Client: The target is the Aldo_ket_red domain-containing protein from Mucorineae, and the binder is a nanobody. Both chains are numbered sequentially.

Target sequence: MPSLSNSQPLAPAAPNDMTTADCYVRIDQFLNKNSSIKQFKIEDDNHGMGMISTADPNAPKQAINMRLSQSTIGNYLINNGFQRASDGVSTYIRQ
Starting nanobody: DVQLVESGGGLVQPGGSLRLSCAASESNFSIYAMAWYRQGPGEQRELVAVIRFAGITNYADSVKGRFTISRDNAKNMVYLLMSNLRPEDTAVYYCNRLRGGPWGQGTQVTVSS

Here is the predicted structure of the unmutated complex.
Amino acid sequence: MPSLSNSQPLAPAAPNDMTTADCYVRIDQFLNKNSSIKQFKIEDDNHGMGMISTADPNAPKQAINMRLSQSTIGNYLINNGFQRASDGVSTYIRQ
Amino acid sequence: DVQLVESGGGLVQPGGSLRLSCAASESNFSIYAMAWYRQGPGEQRELVAVIRFAGITNYADSVKGRFTISRDNAKNMVYLLMSNLRPEDTAVYYCNRLRGGPWGQGTQVTVSS
Repeated sequence: MPSLSNSQPLAPAAPNDMTTADCYVRIDQFLNKNSSIKQFKIEDDNHGMGMISTADPNAPKQAINMRLSQSTIGNYLINNGFQRASDGVSTYIRQ
Repeated sequence: DVQLVESGGGLVQPGGSLRLSCAASESNFSIYAMAWYRQGPGEQRELVAVIRFAGITNYADSVKGRFTISRDNAKNMVYLLMSNLRPEDTAVYYCNRLRGGPWGQGTQVTVSS
């Protein structure tokens, strides 16, 4: 998997030493920047990098990644008032 | 088992200010979005203000510009600074996680001349 060796920041670079607290700040800032967006999708690369992206067919996709698992990001969104969608594809809905 | 204790309410004249405090017992409280709600006589409880881990805030339109929510994660505290109070702000105020959980007793705010 040769594409896994490089940082691919979607915002100013996040170093490998980014703490869990730093990741929560990035999530908060991303959600605030995208305050009109209702749906977000979470994925991971199975190498410790999670990604959260906007899921709005009427707007350009925005995304960030961070050193958190998909499950940790999902739990954080639930603790912040999101609901997991019933489609089973790691989609989270802002209420 | 989260316990939430609200304090700082009281009787105040219109135009006055109050600062409400909320003490939370949960050790990992900082990862939750925290909120103030209020409930007037015969009314449903309504969301007033929200604060997230990073300090990003949201407010109900009726209080925007007059109320300020803040938090101190080291002390497990949430605050609501209320300025330029109006009679319609009269309510019992509650803090909780965004989207609920066990409620505390609340703290009464009465704005009356």

Structures and rankings alike come from a computer model that scores predicted interfaces; nothing here is measured, and whether any design really binds is unknown.

Client: Trial 1 makes two substitutions, I31V in CDR1 and R99K in CDR3. What do the old residues touch, and what changes?

Consultant: In the starting design, the binder's Ile31 rests against target Tyr24, and its backbone hydrogen-bonds to Asn80. Arg99 lies against target Gly81 and Gln95. The pair ranks about level with the start, so the starting design remains the template. Val31 keeps Tyr24 but loses the backbone bond, while Lys99 touches the same two residues as before. A likely reason is that both swaps are conservative: greasy for greasy, positive for positive.

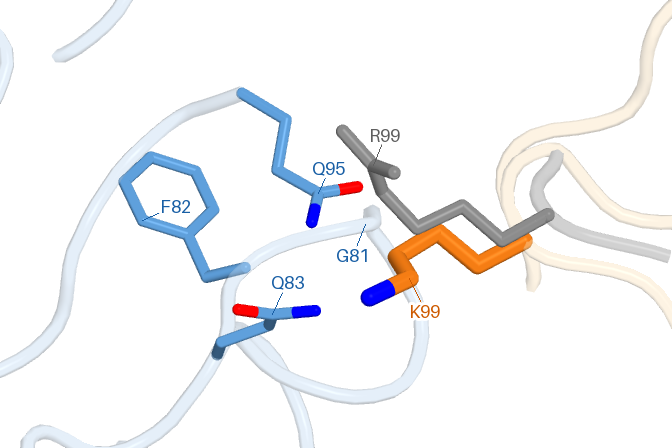
R99K in close-up, with the old side chain gray, the new one orange and target residues including Gly81 and Gln95 blue. In every panel, a dashed line is a polar contact in that particular model; the text counts only contacts that most of the models share.

Client: Trial 2 tries I31T alone. Does a polar side chain suit that spot?

Consultant: Ile31 offers target Tyr24 a purely greasy surface, plus the backbone bond to Asn80. With Thr there, predicted affinity increases, and I31T joins the template. Thr31 keeps both contacts, reaches target Tyr76 as well, and hydrogen-bonds to Asn79. The gain probably reflects a side chain that can both touch the tyrosines and bond to a polar neighbor.

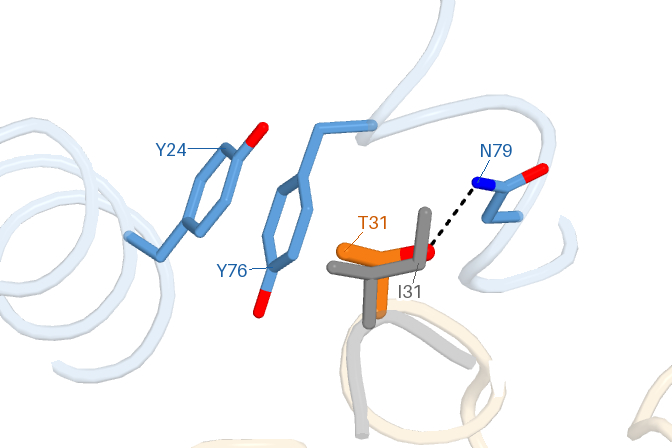
I31T in close-up, with target residues Tyr24, Tyr76 and Asn79.

Client: Trial 3 moves to CDR2 with A54N and I56Y together. What is at stake there?

Consultant: Ala54 sits against target Val25 and Asp28, and its backbone hydrogen-bonds to Asp28. Ile56 lies on Asp28 and Asn32. The double variant is a far poorer predicted binder, and the template stands. The model settles on no reliable binding arrangement, so there are no new contacts to read. Both new side chains are larger and may crowd this surface, but the pair doesn't show which one matters.

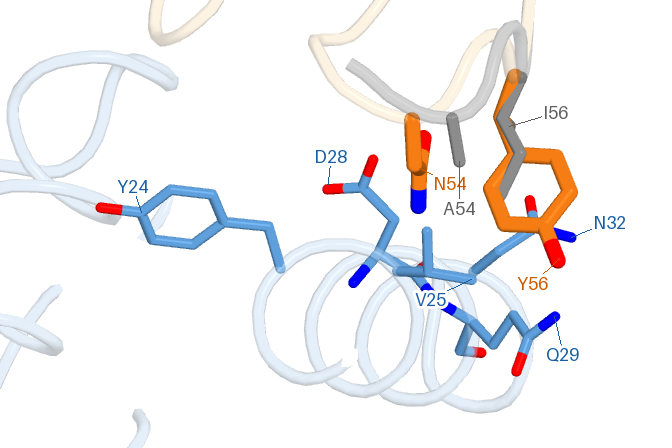
A54N and I56Y laid onto the earlier design's pose, near target residues Val25, Asp28 and Asn32.

Client: Trial 4 combines Y32F in CDR1 with F53S in CDR2. One loses a hydroxyl, the other a whole ring.

Consultant: Tyr32 rests on target Asn79. Phe53 has a broader role, covering Ala21, Tyr24, Val25 and Tyr76 while its backbone bonds to Asp28. Together the substitutions rank far lower, and neither is kept. Again no dependable pose emerges. Ser is small and polar, so it probably can't replace the greasy contact Phe53 makes, though the trial alone can't clear Y32F.

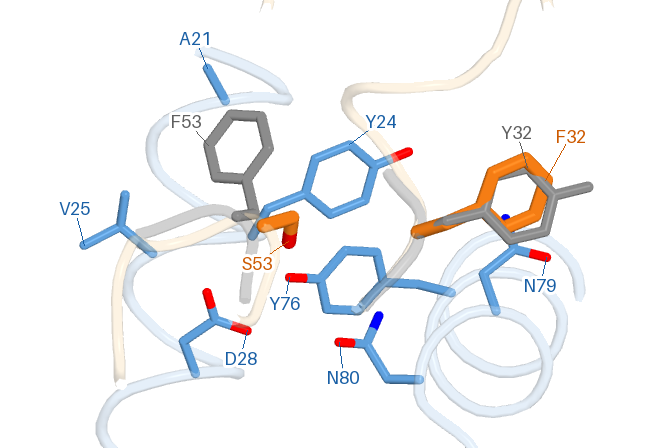
Y32F and F53S laid onto the earlier design's pose, with target residues including Tyr24, Val25, Tyr76 and Asn79.

Client: Trial 5 puts charges side by side: F53D and A54R.

Consultant: They replace the same Phe53, with its greasy and aromatic neighbors, and the small Ala54 beside target Val25 and Asp28. Predicted affinity decreases sharply, and the template is unchanged. The model gives no trustworthy placement for either residue. Asp53 would bring a negative charge near the target's own Asp28 and give up the aromatic ring, a plausible cause, but A54R could share the blame.

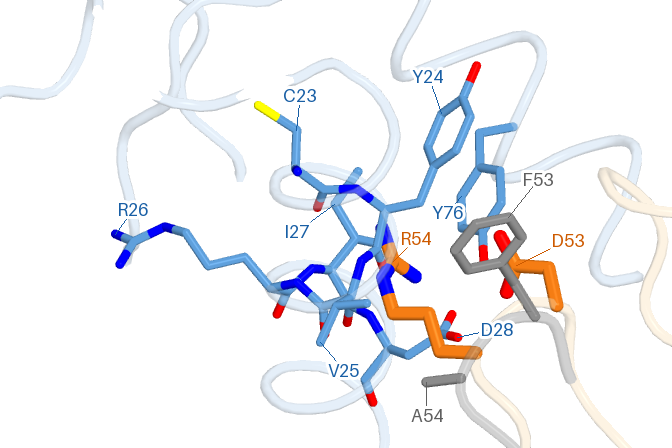
F53D and A54R laid onto the earlier design's pose, near target residues including Tyr24, Val25 and Asp28.

Client: Trial 6 goes larger and greasier with Y32W and A54L. Is there room?

Consultant: The residues replaced are Tyr32, against target Asn79, and Ala54, against Val25 and Asp28. This version is a far poorer predicted binder, so neither substitution carries forward. Its interface can't be modelled with confidence. Added bulk at one or both positions is the likely trouble; the trial doesn't separate them.

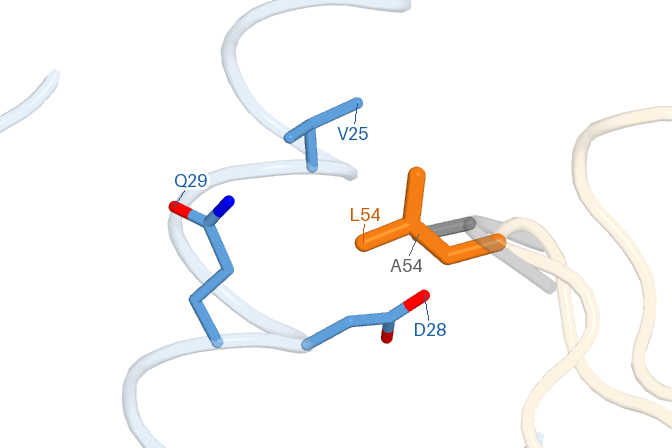
A54L in close-up, with target residues Val25, Asp28 and Gln29.

Client: Trial 7 brings Y32F back, this time with G101S in CDR3.

Consultant: Tyr32 touches target Asn79, and Gly101 has no steady contact with the target. The pair ranks higher than the template, and both substitutions are kept. Phe32 still rests on Asn79, and Ser101 still has no steady contact, so the contacts don't explain the gain or say which change earns it. Since Phe32 is tolerated here, F53S becomes the likelier culprit in trial 4.

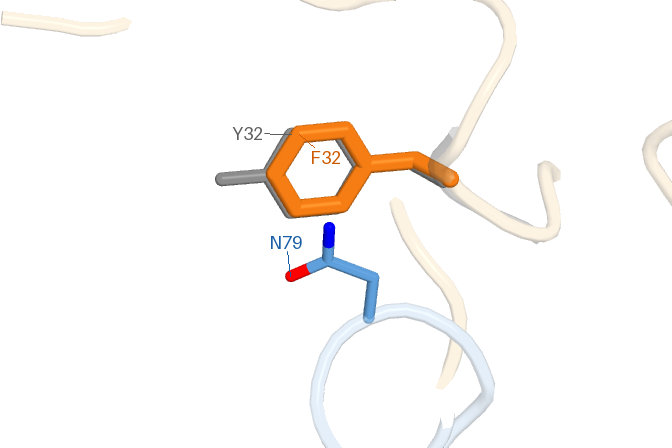
Y32F in close-up, with target residue Asn79.

Client: Trial 8 pairs T31N with F53W, so one polar residue replaces another, and one aromatic replaces another.

Consultant: Thr31 touches target Tyr24 and Tyr76 and bonds to Asn79 and Asn80. Phe53 covers Ala21, Tyr24, Val25 and Tyr76. Predicted affinity falls steeply, and the template stays put. No believable pose is left to inspect. Trp is bulkier than Phe and may not fit, but T31N could also contribute.

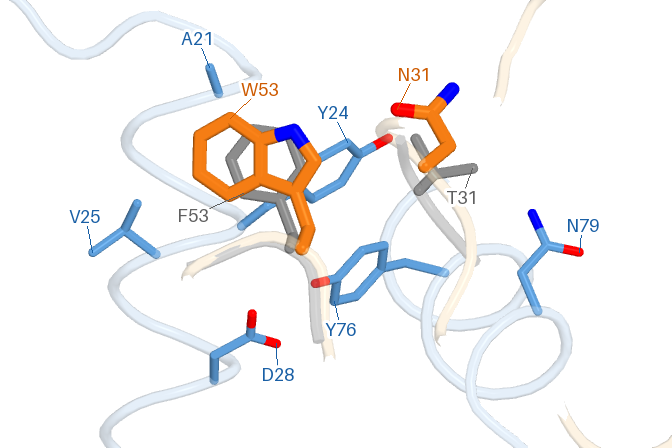
T31N and F53W in close-up, with target residues including Tyr24, Val25, Tyr76 and Asn79.

Client: Trial 9 is T31I, which returns position 31 to its starting residue.

Consultant: It tests Thr31's contacts with target Tyr24 and Tyr76 and its bonds to Asn79 and Asn80, now with Phe32 and Ser101 in place. The variant ranks lower, and Thr31 is retained. Ile31 keeps Tyr24 and the backbone bond to Asn80 but loses Tyr76 and the bond to Asn79. This mirrors trial 2 and supports the inference that a polar group helps here.

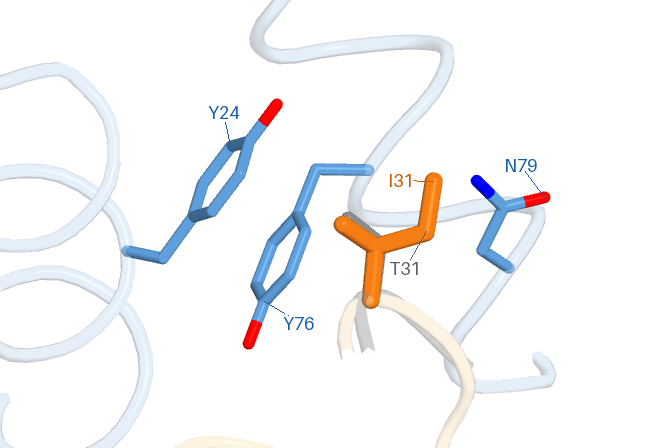
T31I in close-up, with target residues Tyr24, Tyr76 and Asn79.

Client: Trial 10 trims two side chains, with I56G and R99S.

Consultant: Ile56 lies across target Asp28, Gln29 and Asn32, while Arg99 rests on Gly81 and Gln95. Cutting both back makes a far poorer predicted binder, and the template keeps Ile56 and Arg99. The model no longer finds a firm interface. Gly has no side chain to cover the helix, which probably hurts, though the share due to R99S is unknown.

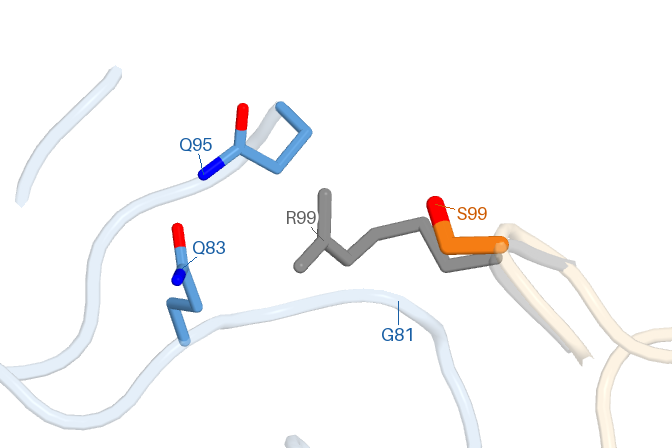
R99S laid onto the earlier design's pose, near target residues Gly81, Gln83 and Gln95.

Client: Trial 11 tests F53W by itself.

Consultant: That isolates Phe53's contacts with target Ala21, Tyr24, Val25 and Tyr76, along with its backbone bond to Asp28. The single substitution ranks far lower, and Phe53 stays. With no confident arrangement predicted, new contacts can't be listed. Trp is still aromatic, so aromaticity alone is evidently not enough; its extra size is the likely problem. This change is sufficient to account for trial 8.

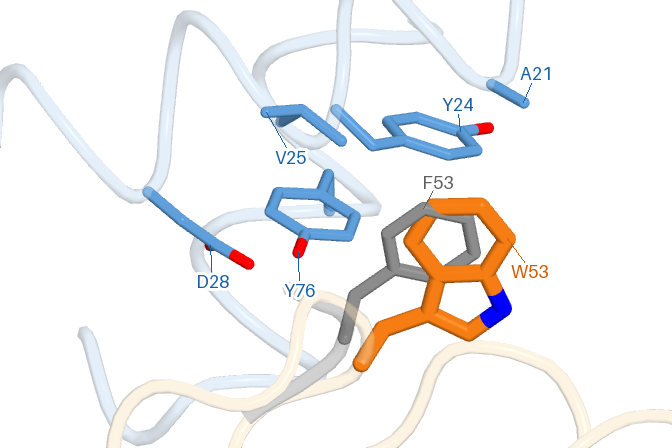
F53W in close-up, with target residues including Tyr24, Val25, Asp28 and Tyr76.

Client: Trial 12 introduces two small polar residues, A54S and R99N.

Consultant: Ala54 touches target Val25 and Asp28 and bonds to Asp28 through its backbone; Arg99 lies on Gly81 and Gln95. Predicted affinity increases by a wide margin, and both substitutions enter the template. Ser54 keeps Ala54's contacts and adds a side-chain hydrogen bond to Asp28. Asn99 now bonds to the backbone of Gly81. Nearby, the binder's Arg52 gains contact with Asp28 but loses a bond to the backbone of Asn80. The new polar bonds probably help, but the two substitutions are never tested apart.

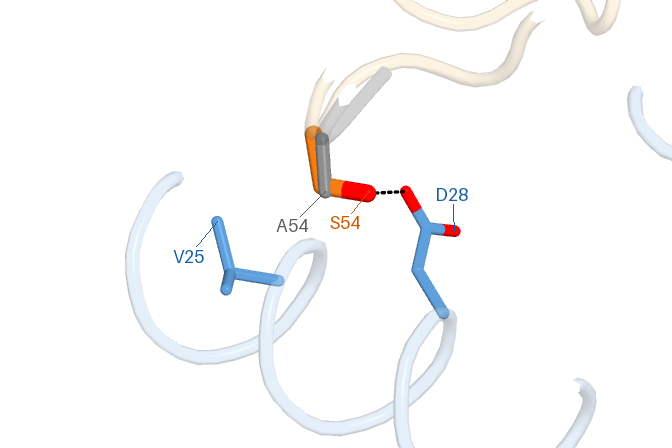
A54S in close-up, with target residues Val25 and Asp28.

Client: Trial 13 tries F53W in this newer template, alongside L98I in CDR3.

Consultant: Phe53 has the same greasy and aromatic neighbors as before, and Leu98 only grazes target Asn80 and Gly81. The result is a far poorer predicted binder, and the template holds. No pose is reliable enough to describe. Trp53 fails alone in trial 11, so its bulk is a sufficient explanation, and L98I remains unjudged.

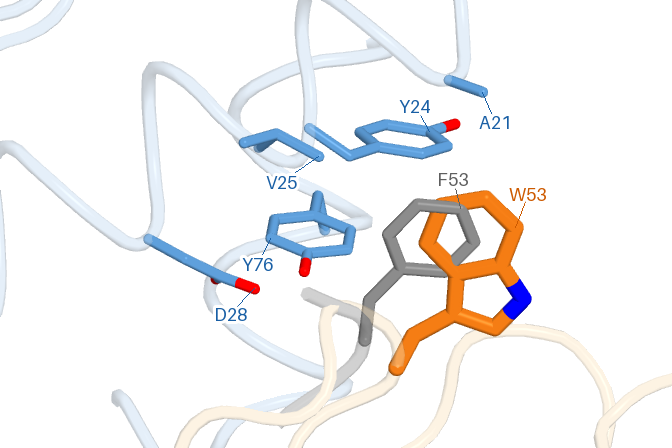
F53W in close-up, with target residues including Tyr24, Val25, Asp28 and Tyr76.

Client: Trial 14 is I56E, a single substitution in CDR2.

Consultant: Ile56 covers target Asp28, Gln29 and Asn32. With Glu instead, the design ranks far lower, and Ile56 remains. The predicted interface is too uncertain to give new contacts. The probable reason is charge: Glu would put a negative group near the negative Asp28 and lose Ile's greasy surface.

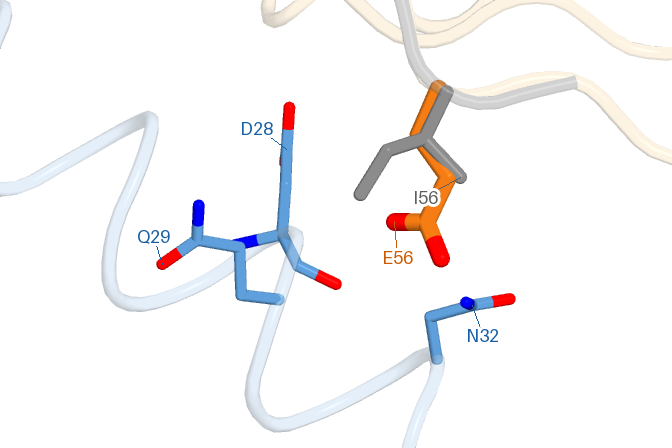
I56E laid onto the earlier design's pose, near target residues Asp28, Gln29 and Asn32.

Client: Trial 15 is F32H. Could a polar ring do better beside an asparagine?

Consultant: Phe32 rests on target Asn79. His32 is a poorer predicted binder, so Phe32 stays. The ring still touches Asn79, but the backbone bond from the binder's Phe53 to Asp28 disappears. That lost bond may explain the drop, though why a change at 32 should disturb it isn't clear from the contacts.

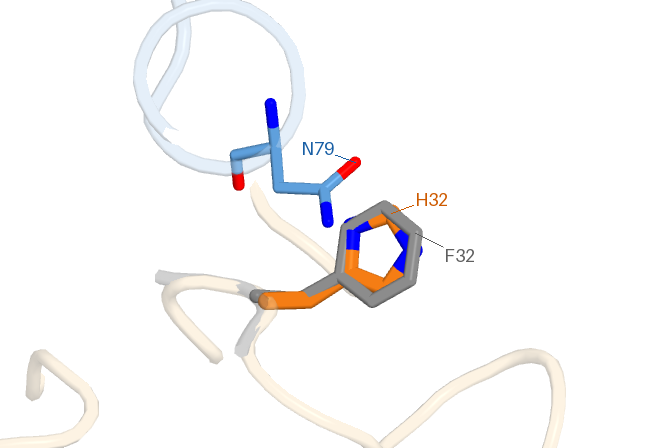
F32H in close-up, with target residue Asn79.

Client: Trial 16 sets two isoleucines, F32I in CDR1 and N58I in CDR2.

Consultant: Phe32 lies on target Asn79, and Asn58 has only a marginal contact with Asn32. Predicted affinity drops heavily, and the template is untouched. The model offers no dependable pose. Losing the aromatic ring at 32 may matter, as may a greasy side chain beside polar Asn32; the pair can't tell them apart.

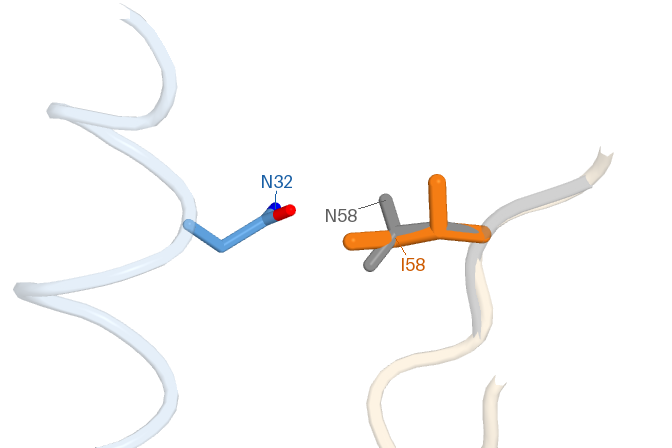
N58I laid onto the earlier design's pose, near target residue Asn32.

Client: Trial 17 adds two long, positively charged side chains in CDR1, T31R and A33K.

Consultant: Thr31 touches target Tyr24 and Tyr76 and bonds to Asn79 and Asn80. Ala33 shares a backbone-to-backbone bond with Asn79 and sits against Asn80. The double variant ranks far lower and is dropped. Nothing firm can be said about its contacts. Both positions hold small residues, so the added size is a likely cause, without showing which substitution does more harm.

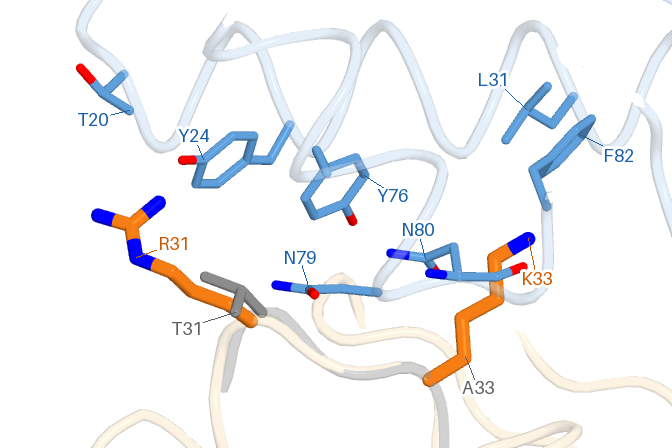
T31R and A33K laid onto the earlier design's pose, with target residues including Tyr24, Tyr76, Asn79 and Asn80.

Client: Trial 18 moves an aromatic ring from one loop to another: T31Y with F53L.

Consultant: Thr31's two tyrosine contacts and its bonds to target Asn79 and Asn80 are at risk, as is Phe53's coverage of Ala21, Tyr24, Val25 and Tyr76. This is a far poorer predicted binder, and the template persists. No binding mode is predicted with confidence. Leu is greasy but smaller than Phe and lacks a ring, so it probably covers this patch less well; T31Y may add to the loss.

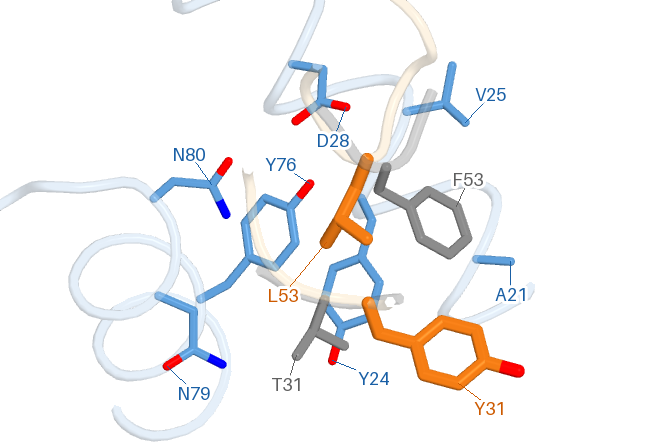
T31Y and F53L laid onto the earlier design's pose, with target residues including Tyr24, Val25, Tyr76 and Asn79.

Client: Trial 19 pairs T31Y with F32H, leaving Phe53 alone.

Consultant: Thr31 has the contacts just described, and Phe32 rests on target Asn79. Predicted affinity decreases, and neither substitution is adopted. Tyr31 still touches Tyr24 and Tyr76 but loses both hydrogen bonds. His32 gains one to Asn79, while the binder's Phe53 loses its backbone bond to Asp28 and its contact with Tyr76. The new bond apparently doesn't make up for those losses.

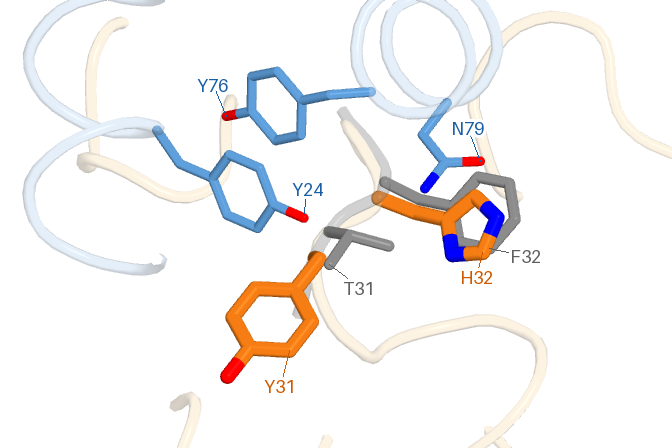
T31Y and F32H in close-up, with target residues Tyr24, Tyr76 and Asn79.

Client: Which design is best overall, and how does it differ from the start?

Consultant: The best is the design from trial 12. It carries I31T, Y32F, A54S, R99N and G101S, and ranks far higher than the start, with moderate confidence in its predicted interface.

Best design: DVQLVESGGGLVQPGGSLRLSCAASESNFSTFAMAWYRQGPGEQRELVAVIRFSGITNYADSVKGRFTISRDNAKNMVYLLMSNLRPEDTAVYYCNRLNGSPWGQGTQVTVSS

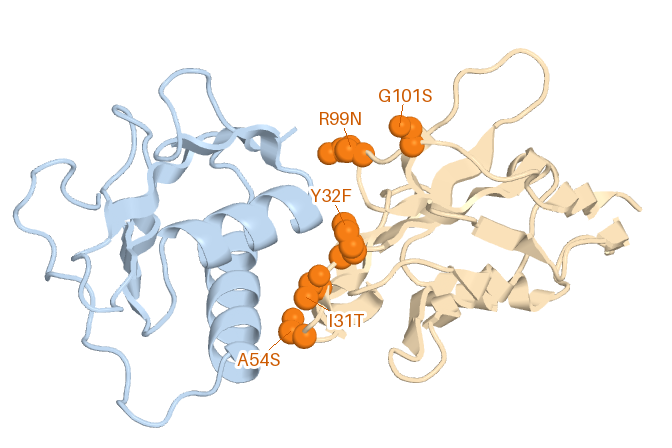
The whole complex, with the target pale blue, the binder pale orange and the side chains that differ from the start shown as orange spheres.

Client: What does this target want from a binder?

Consultant: The predictions favor a compact greasy core edged with well-placed polar groups. Phe53 is the anchor, set among target Ala21, Tyr24, Val25 and Tyr76. Trp fails there even alone, and Ser, Asp and Leu fail in pairs, so Phe is the one to keep. Ile56 covers Asp28, Gln29 and Asn32; Glu alone is strongly disfavored, and Tyr and Gly fare badly in combinations.

At position 31, Thr is favored over Ile in both direct comparisons, since it meets the tyrosines and bonds to Asn79. Larger residues there appear only in losing pairs. At 32, Phe is a sound choice and His is worse, but Phe's edge over Tyr is unproven because it arrives with G101S. Ala33 is best left small, though A33K is tested only with T31R.

Position 54 appears to want a small residue, ideally one that can hydrogen-bond to Asp28, as Ser does. Asn99 can bond to Gly81's backbone, but its benefit can't be separated from Ser54's. Arg52 bonds to Asn80 and touches Asp28, yet lies close to the target's like-charged Arg94, a possible weak point that no trial examines. Above all, the predictions advise against bulk at 53 and negative charge near Asp28.